# Mutating a minibinder against a Bacillaceae DUF4367 protein

The binding site on this DUF4367 domain-containing protein from Bacillaceae poses a problem of mixed chemistry. Acidic, hydroxyl-bearing and hydrophobic side chains lie close together across strands, helices and loops, and a binder must cover nonpolar surface without leaving buried polar groups unpaired. All structures and binding effects described here are computed, not measured.

Target sequence: MKEQVEIESKLQKEKREPNEEEAKRLHQITEMLQFYENEFALIEAQQLVSYPIAKPSYIPNGYKQVNESFYLAEKDMGEDPTVELEYSNGEASFSTSQQGIAQTNDLEYLWRNFEESESYSLHGFEFVYVKSEKMNATGMRVAVPEKGYKITLIADKLSKEEMEKVLLSMVEK

Starting 71-residue minibinder: MPRPKIDLSSLSLPRMLLRITRFILRVVREAEDDGEYSEESVADRLENVIFVDADGNEYEVDDDFQIVLIQ

Here is the predicted structure of the unmutated complex.
Amino acid sequence: MKEQVEIESKLQKEKREPNEEEAKRLHQITEMLQFYENEFALIEAQQLVSYPIAKPSYIPNGYKQVNESFYLAEKDMGEDPTVELEYSNGEASFSTSQQGIAQTNDLEYLWRNFEESESYSLHGFEFVYVKSEKMNATGMRVAVPEKGYKITLIADKLSKEEMEKVLLSMVEK
Amino acid sequence: MPRPKIDLSSLSLPRMLLRITRFILRVVREAEDDGEYSEESVADRLENVIFVDADGNEYEVDDDFQIVLIQ
Repeated sequence: MKEQVEIESKLQKEKREPNEEEAKRLHQITEMLQFYENEFALIEAQQLVSYPIAKPSYIPNGYKQVNESFYLAEKDMGEDPTVELEYSNGEASFSTSQQGIAQTNDLEYLWRNFEESESYSLHGFEFVYVKSEKMNATGMRVAVPEKGYKITLIADKLSKEEMEKVLLSMVEK
Repeated sequence: MPRPKIDLSSLSLPRMLLRITRFILRVVREAEDDGEYSEESVADRLENVIFVDADGNEYEVDDDFQIVLIQ
């Protein structure tokens, strides 16, 4: 992944198409990443990101992991891939999106869809909680700058307390 | 001319919201790379794009970057 980021960074800086060697390497990397979007072991994904990948140890009753995706932010230069997890109880679901702390703040555009916003500290971590009745969704974010990442959680039926427990179980361990 | 549609019908609501947000961020990056960044420029680039959910509802992103249902 660092090689892909370096190649893409160079191409954007120089505003040009890749040469034959660069195109071959980008193709190889892309094929590897497409494989990761289906059923990847987190150990393999860990070699591709600069932050420690977190999984929740607290899972609300009835929910099970139904998806694990390793997503390269489309054409973003110099950024680590995003790690997404999805949990569902068959009727409702929640998703986590873990990103490097220095990556583009996707929350700026996500928050515009939420009518309520609350920032607070919990167990020494900075949290943001957002709620939208229009979208029938809630969101929560925790930043872990000392480990280099942030996690956004979006849910359609979890309570604020349940979302806090999920995220704390990811970042405290 | 027909508006391009992005099929998100296989996604849960939380994943759809994340995917639309990443699409907005990509448009922001393209505008920055073109030297034309402003919220107005980004909104213009998003104006014609339609997102389709699992129930067949269609959404667009408005001038304030809100995801709104097309009626």

The binder's first helix lies across the site, and its last strand runs beside target R112 and N113. Each trial mutates the parent sequence, the best design up to that point, which stays in place unless a variant ranks better. Mutations always belong to the binder.

## Trial 1: P14I, L18R, T21M, R26Y

In the first helix, P14 rests on target F94, I154 and A155, L18 on target S97 and I154, and T21 on target D106, Y109 and L110. R26 pairs with target E74.

Predicted affinity is essentially unchanged. In a shifted pose, R18 forms a salt bridge with target E84 and hydrogen bonds to target S95 and T152, while Y26 gives up the E74 pairing. Gains and losses may cancel.

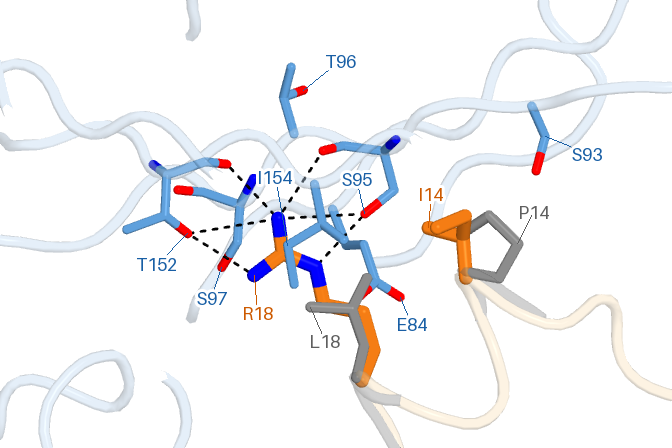
L18R and P14I near target E84, S95, T152 and I154, with the old binder laid onto the new pose; old side chains are gray, new ones orange and target residues blue. Each close-up shows one of several predicted models, with close polar atoms joined by dashes; the text counts only contacts that most of the models share.

## Trial 2: S12N, L13F, P14I, I24K

Binder S12 hydrogen-bonds to target E86, L13 grazes the region around target M135, P14 covers target I154, and I24 lies against target Y109.

The variant ranks far worse and cannot be placed reliably. P14I was tolerated in trial 1, so suspicion falls on the others, perhaps the charged lysine replacing a nonpolar contact.

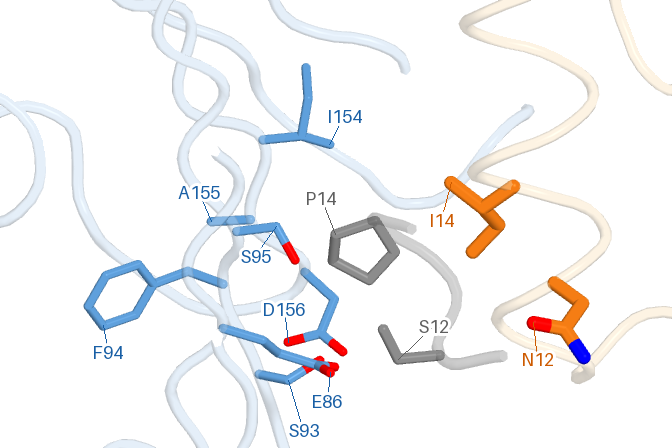
P14I and S12N near target E86, F94 and I154, with the variant laid onto the parent's pose.

## Trial 3: R15F, R26Y, E39Q, F65I

Binder R15, R26 and E39 form salt bridges with target E86, E74 and R112, respectively. F65, in the last strand, contacts target Y109, R112 and N113.

The ranking holds roughly level. F15 lies over target N67, E84 and E86, and Q39 hydrogen-bonds to target R112. These substitute contacts may offset the lost charge pairs.

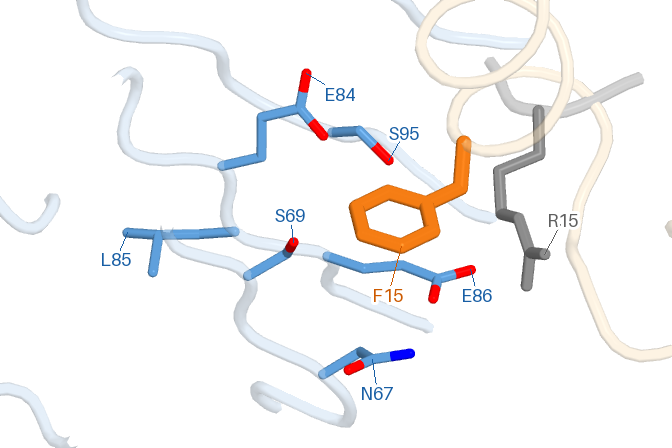
R15F beside target N67, E84, E86 and S95.

## Trial 4: L18A, R29P

Both positions are in the first helix, where L18 covers target S97 and I154 and R29 pairs with target E79.

Predicted affinity falls sharply. A18 hardly reaches the target, the pose moves, and binder R22 and E39 lose their salt bridges too. Alanine probably leaves a gap, and proline, lacking a backbone NH, may distort the helix.

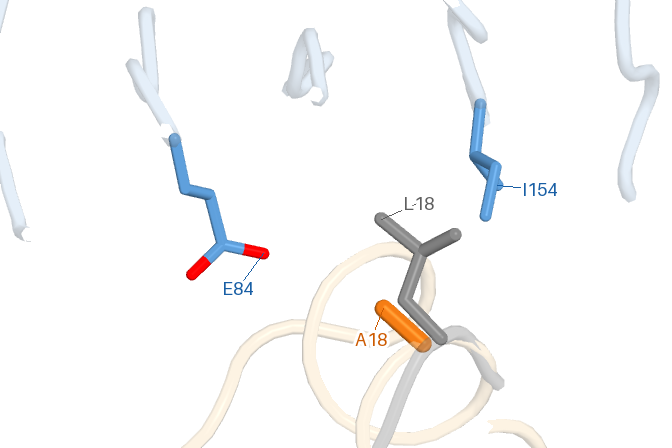
L18A near target E84 and I154, with the old binder laid onto the new pose.

## Trial 5: L17M, L25E

These helical leucines contact target M135 and T104, respectively.

The pair is predicted to boost binding, and the variant becomes the parent sequence. As the pose adjusts, M17 reaches target L110, N113 and F114 as well as M135. E25 hydrogen-bonds to the backbone of target L107, despite nearby acidic D106, and binder R15 gains target E37. Flexible methionine plausibly fits this largely hydrophobic cluster better than branched leucine, though neither mutation is tested alone.

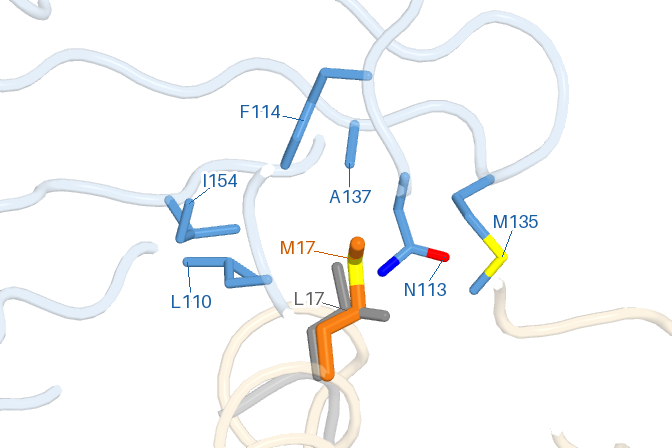
L17M among target L110, N113, F114 and M135, with the old binder laid onto the new pose.

## Trial 6: R15K, R22L, E47L, F65Y

Binder R15 bridges target E37 and E86, while R22 touches target Y71 and pairs with E84. E47 skims the target's N-terminus, and F65 sits against target Y109 and R112.

This variant is a poorer predicted binder. K15 pairs with target E84 instead, L22 makes only glancing contact, and binder positions 21, 24 and 65 leave target Y109. Both reduced charge pairing and the uncovered ring could contribute.

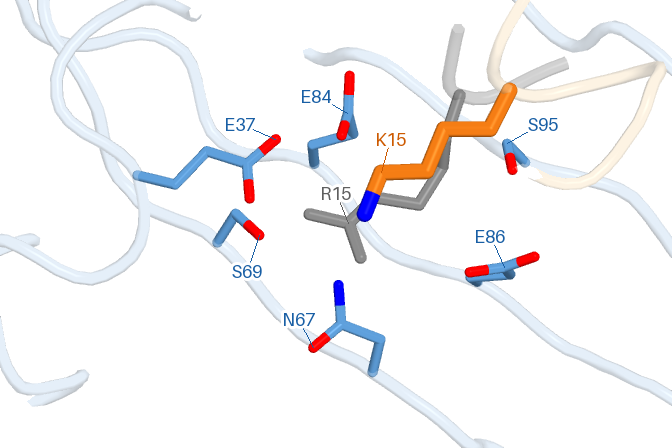
R15K near target E37, E84 and E86.

## Trial 7: R22F, R26Y

Binder R22 supplies the salt bridge to target E84, whereas R26 now only brushes target M32, F35 and A73.

Predicted affinity is lower. F22 contacts target Y71 and L107 but cannot pair with a carboxylate, and Y26 hydrogen-bonds to target E31. Since R26Y appeared in two neutral variants, R22F is the likelier cause.

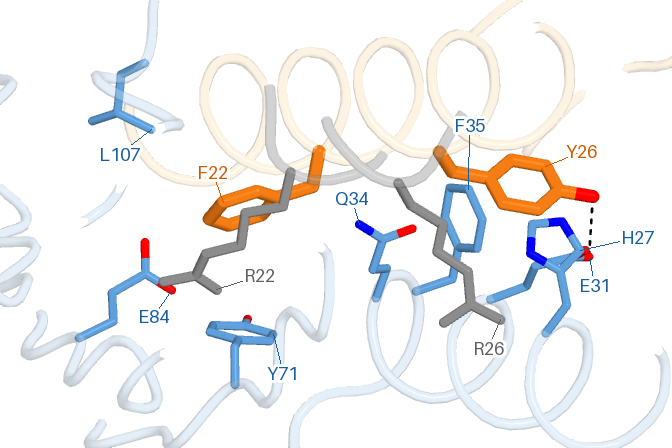
R22F and R26Y near target E31, Y71, E84 and L107.

## Trial 8: P4Y, I6M, R26F, V68S

In the binder's first strand, P4 touches target Q4 and I6 touches target L33. R26 has only marginal contacts, as does V68 with target K134.

The variant ranks about the same. Y4, M6 and F26 find target L26, T30 and L33, respectively, but binder R15 loses target E37. The rearrangement seems to be an even exchange.

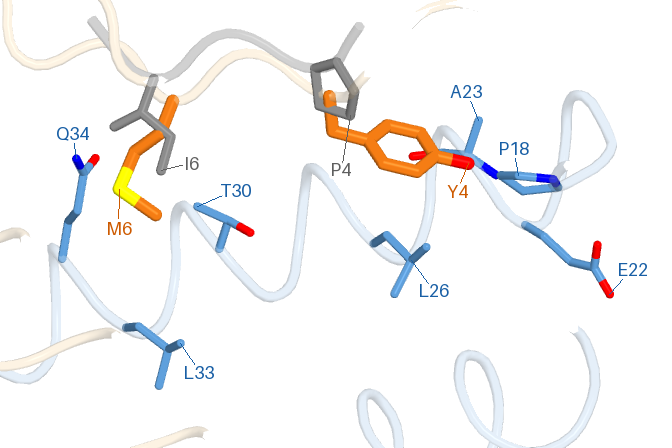
P4Y and I6M beside target L26, T30 and L33.

## Trial 9: L13V, D44G

Binder L13 lies against target M135, and D44, in the second helix, skims target M1 and K2.

Predicted affinity falls. The shorter V13 scarcely reaches target M135, G44 has no lasting contact, and binder E39 loses target R112. Lost nonpolar contact may matter, as may glycine's tendency to loosen a helix.

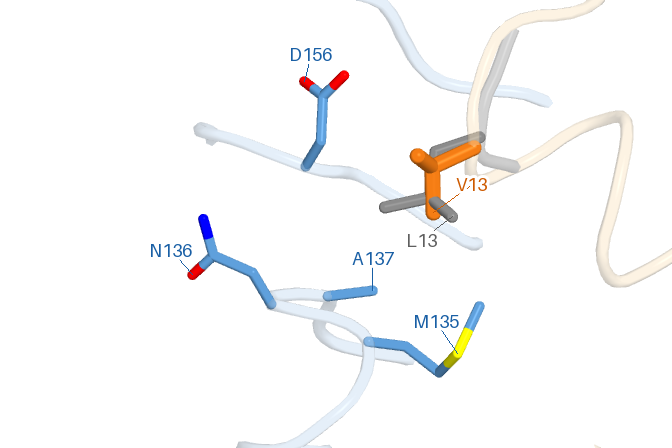
L13V near target M135 and A137.

## Trial 10: P14S, E25D

Binder P14 contacts target S93, I154 and A155. E25 lies beside target D106 and bonds to the L107 backbone.

There is little change in predicted affinity. S14 keeps target I154 and hydrogen-bonds to S95, while the shorter D25 loses the backbone bond. Neither proline nor that bond appears essential.

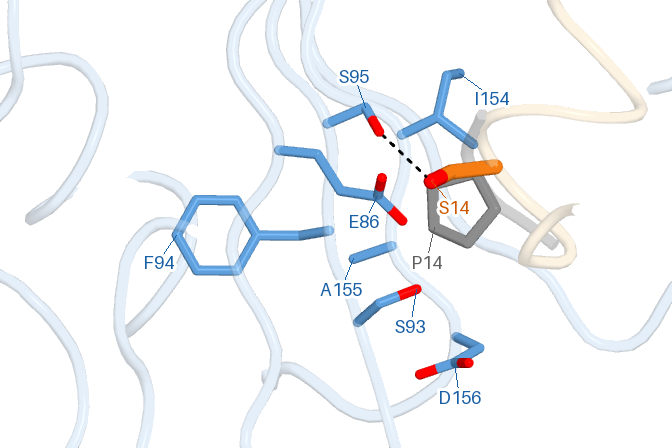
P14S near target S93, S95 and I154.

## Trial 11: L13M, R15N, M17L, R19T

Along the first helix, L13 touches target M135 and M17 fills the adjoining cluster. R15 and R19 both pair with target E37, and R15 also with E86.

The combination is predicted to diminish binding. L17 retains only target M135, N15 offers hydrogen bonds to target E86 and S95 in place of salt bridges, and T19 disengages. This is consistent with a preference for M17, although the lost charges could also explain it.

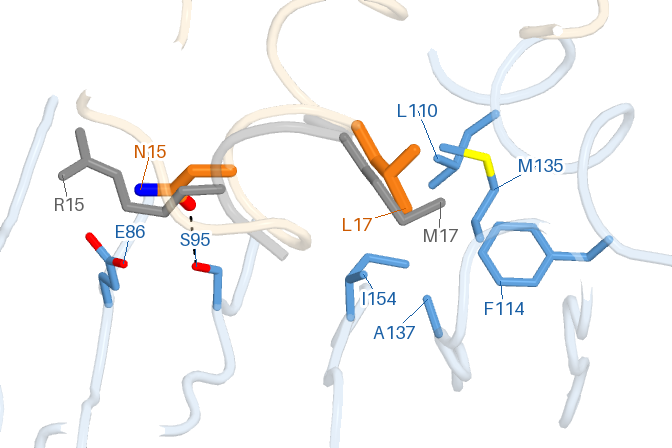
M17L and R15N near target E86, S95, L110 and M135.

## Trial 12: R22E, I67A

Binder R22 pairs with target E84. I67, in the last strand, rests on target N113 and M135 and makes a backbone hydrogen bond to N113.

The result ranks worse. E22 hydrogen-bonds to target Y71 and S97 but brings negative charge toward the acidic strands, and A67 keeps only faint contact with target M135. Losing the E84 pairing again seems costly, though shortening I67 may share the blame.

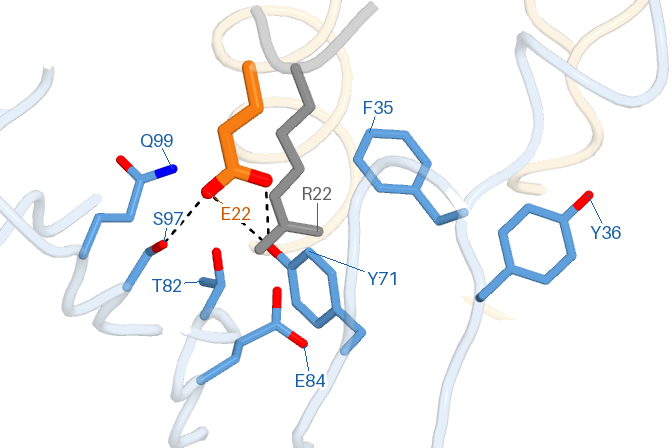
R22E near target Y71, E84, S97 and Q99.

## Trial 13: L13E, Y59H

Binder L13 leans on target M135, which Y59, in the third strand, only grazes.

Predicted affinity is much lower. E13 largely withdraws from target M135, H59 makes no stable contact, and binder R22 loses target E84. A carboxylate probably suits this nonpolar spot poorly, especially with target D156 nearby.

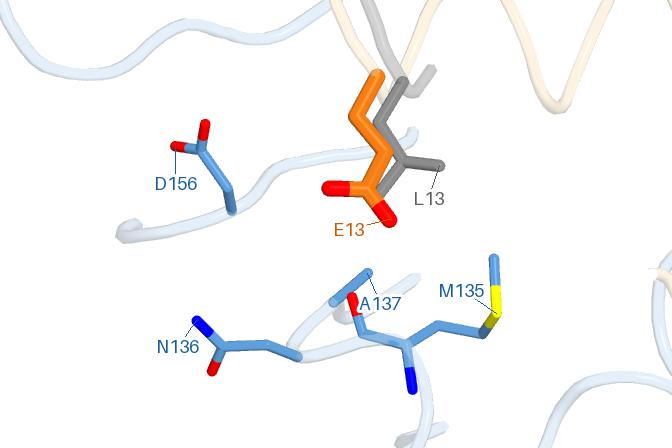
L13E near target M135, A137 and D156.

## Trial 14: M17T, L18P, V28I, E30P

All lie in the first helix. M17 occupies the cluster around target F114, L18 loosely faces target S95 and L110, V28 touches target Y109, and E30 touches target M32.

The variant is a far poorer predicted binder, with no dependable placement. The prolines probably disrupt the main binding helix, and threonine is likely too short to replace methionine.

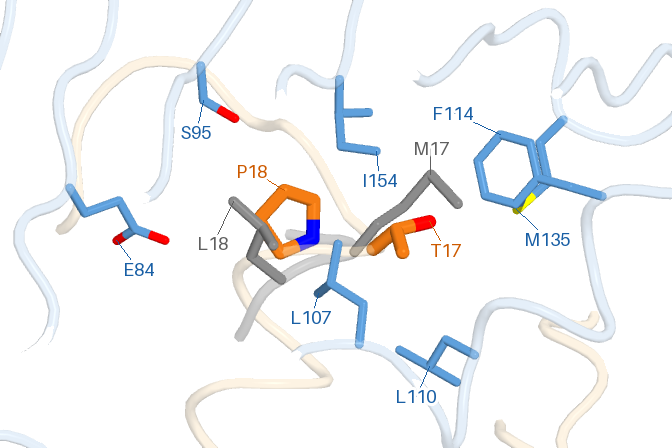
M17T and L18P near target S95, L110, F114 and M135.

## Trial 15: E47A, N48L

In the second helix, E47 brushes target M1 and N48 contacts target V5.

Predicted affinity stays about level. A47 makes no steady contact, and L48 meets target E8 in a shifted pose. Leucine may gain little from such a polar partner.

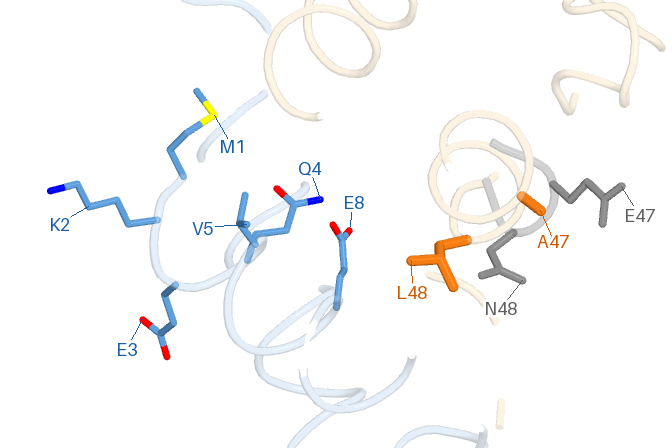
N48L and E47A near target M1, V5 and E8.

## Trial 16: M17F, R26F, R45K, D64E

Binder M17 contacts target L110, N113, F114 and M135. R26, R45 and D64 lie lightly against target F35, M1 and R112, respectively.

Predicted affinity drops steeply. F17 loses target F114, the pose shifts, and binder R15 loses target E37. R26F was tolerated in trial 8 and the other two changes are conservative, so a rigid ring at position 17 is the leading suspect. The modest contact changes do not fully explain so large a drop.

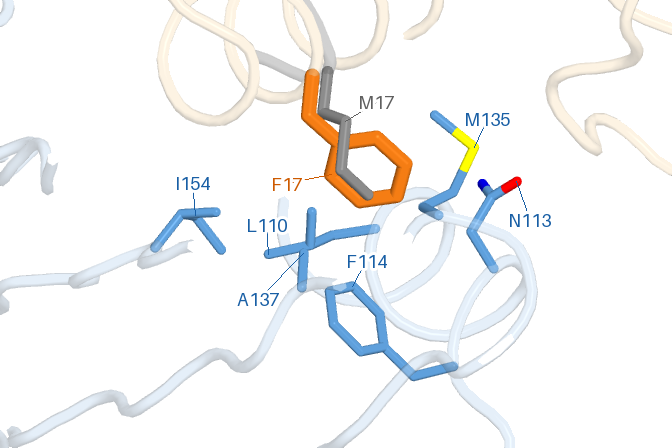
M17F among target L110, N113, F114 and M135.

## Trial 17: P4M, L18F, R26A, N48L

Binder P4 and N48 touch target Q4 and V5. L18 only skims target E84, S95, L107 and L110, and R26 remains peripheral.

This variant ranks better and is carried forward. F18 spreads across target S95, S97, L110, T152 and I154, plausibly filling space that leucine left open. In the new pose, M4 meets target L26 and H27, A26 meets target I29, and L48 meets target R16, P18, E22 and L26. No mutation is isolated, and the neutral showing of N48L in trial 15 suggests that any benefit from it depends on context.

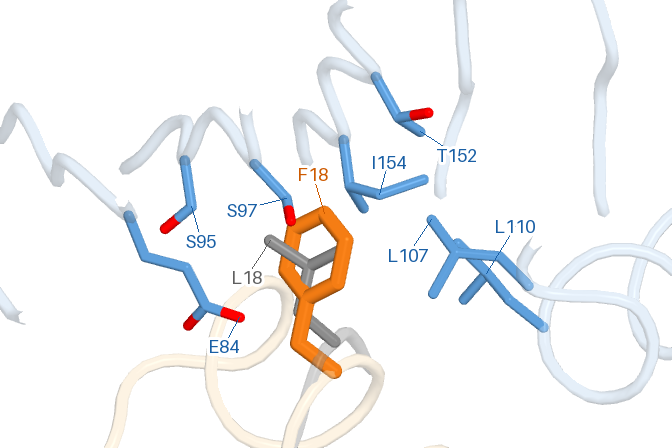
L18F against target S95, S97, L110, T152 and I154.

## The resulting design

The best design overall carries L17M and L25E from trial 5, with P4M, L18F, R26A and N48L from trial 17. It ranks far better than the start, and its interface is predicted with confidence.

Final sequence: MPRMKIDLSSLSLPRMMFRITRFIEAVVREAEDDGEYSEESVADRLELVIFVDADGNEYEVDDDFQIVLIQ

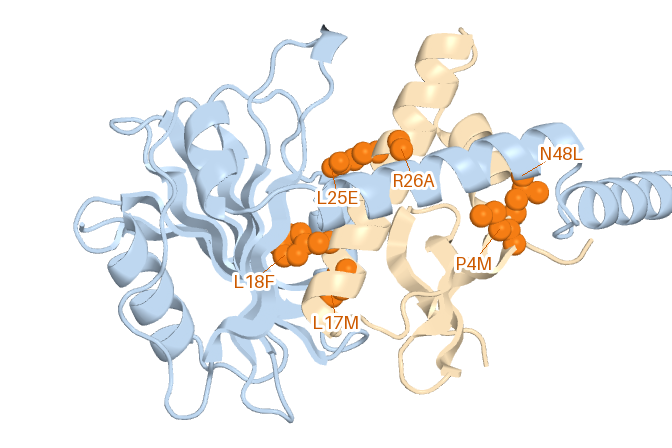
The final complex, with the target pale blue, the binder pale orange and side chains that differ from the start as orange spheres.

## What this target wants from a binder

The predictions favor an unbroken first helix with a well-fitted hydrophobic face: leucine at binder position 13 against target M135, flexible methionine at 17 between target L110, F114 and M135, and a large residue such as phenylalanine at 18 over target S95, T152 and I154. Binder T21, I24, V28 and F65 cover target Y109, while I67 adds contact with target N113 and M135.

Beside this face, the predictions favor arginines toward the target's glutamates, most consistently binder R22 with target E84. Binder R15 and R19 serve target E86 and E37, though position 15 also accepts phenylalanine in one context. Nonpolar residues at binder positions 4 and 48 may extend the interface to target L26, and positions 14 and 26 appear permissive.

The changes to avoid, all inferred from combined mutations, are prolines within the first helix, a shortened or charged residue at 13, a short or aromatic residue at 17, a small one at 18, and loss of the positive charge at 22.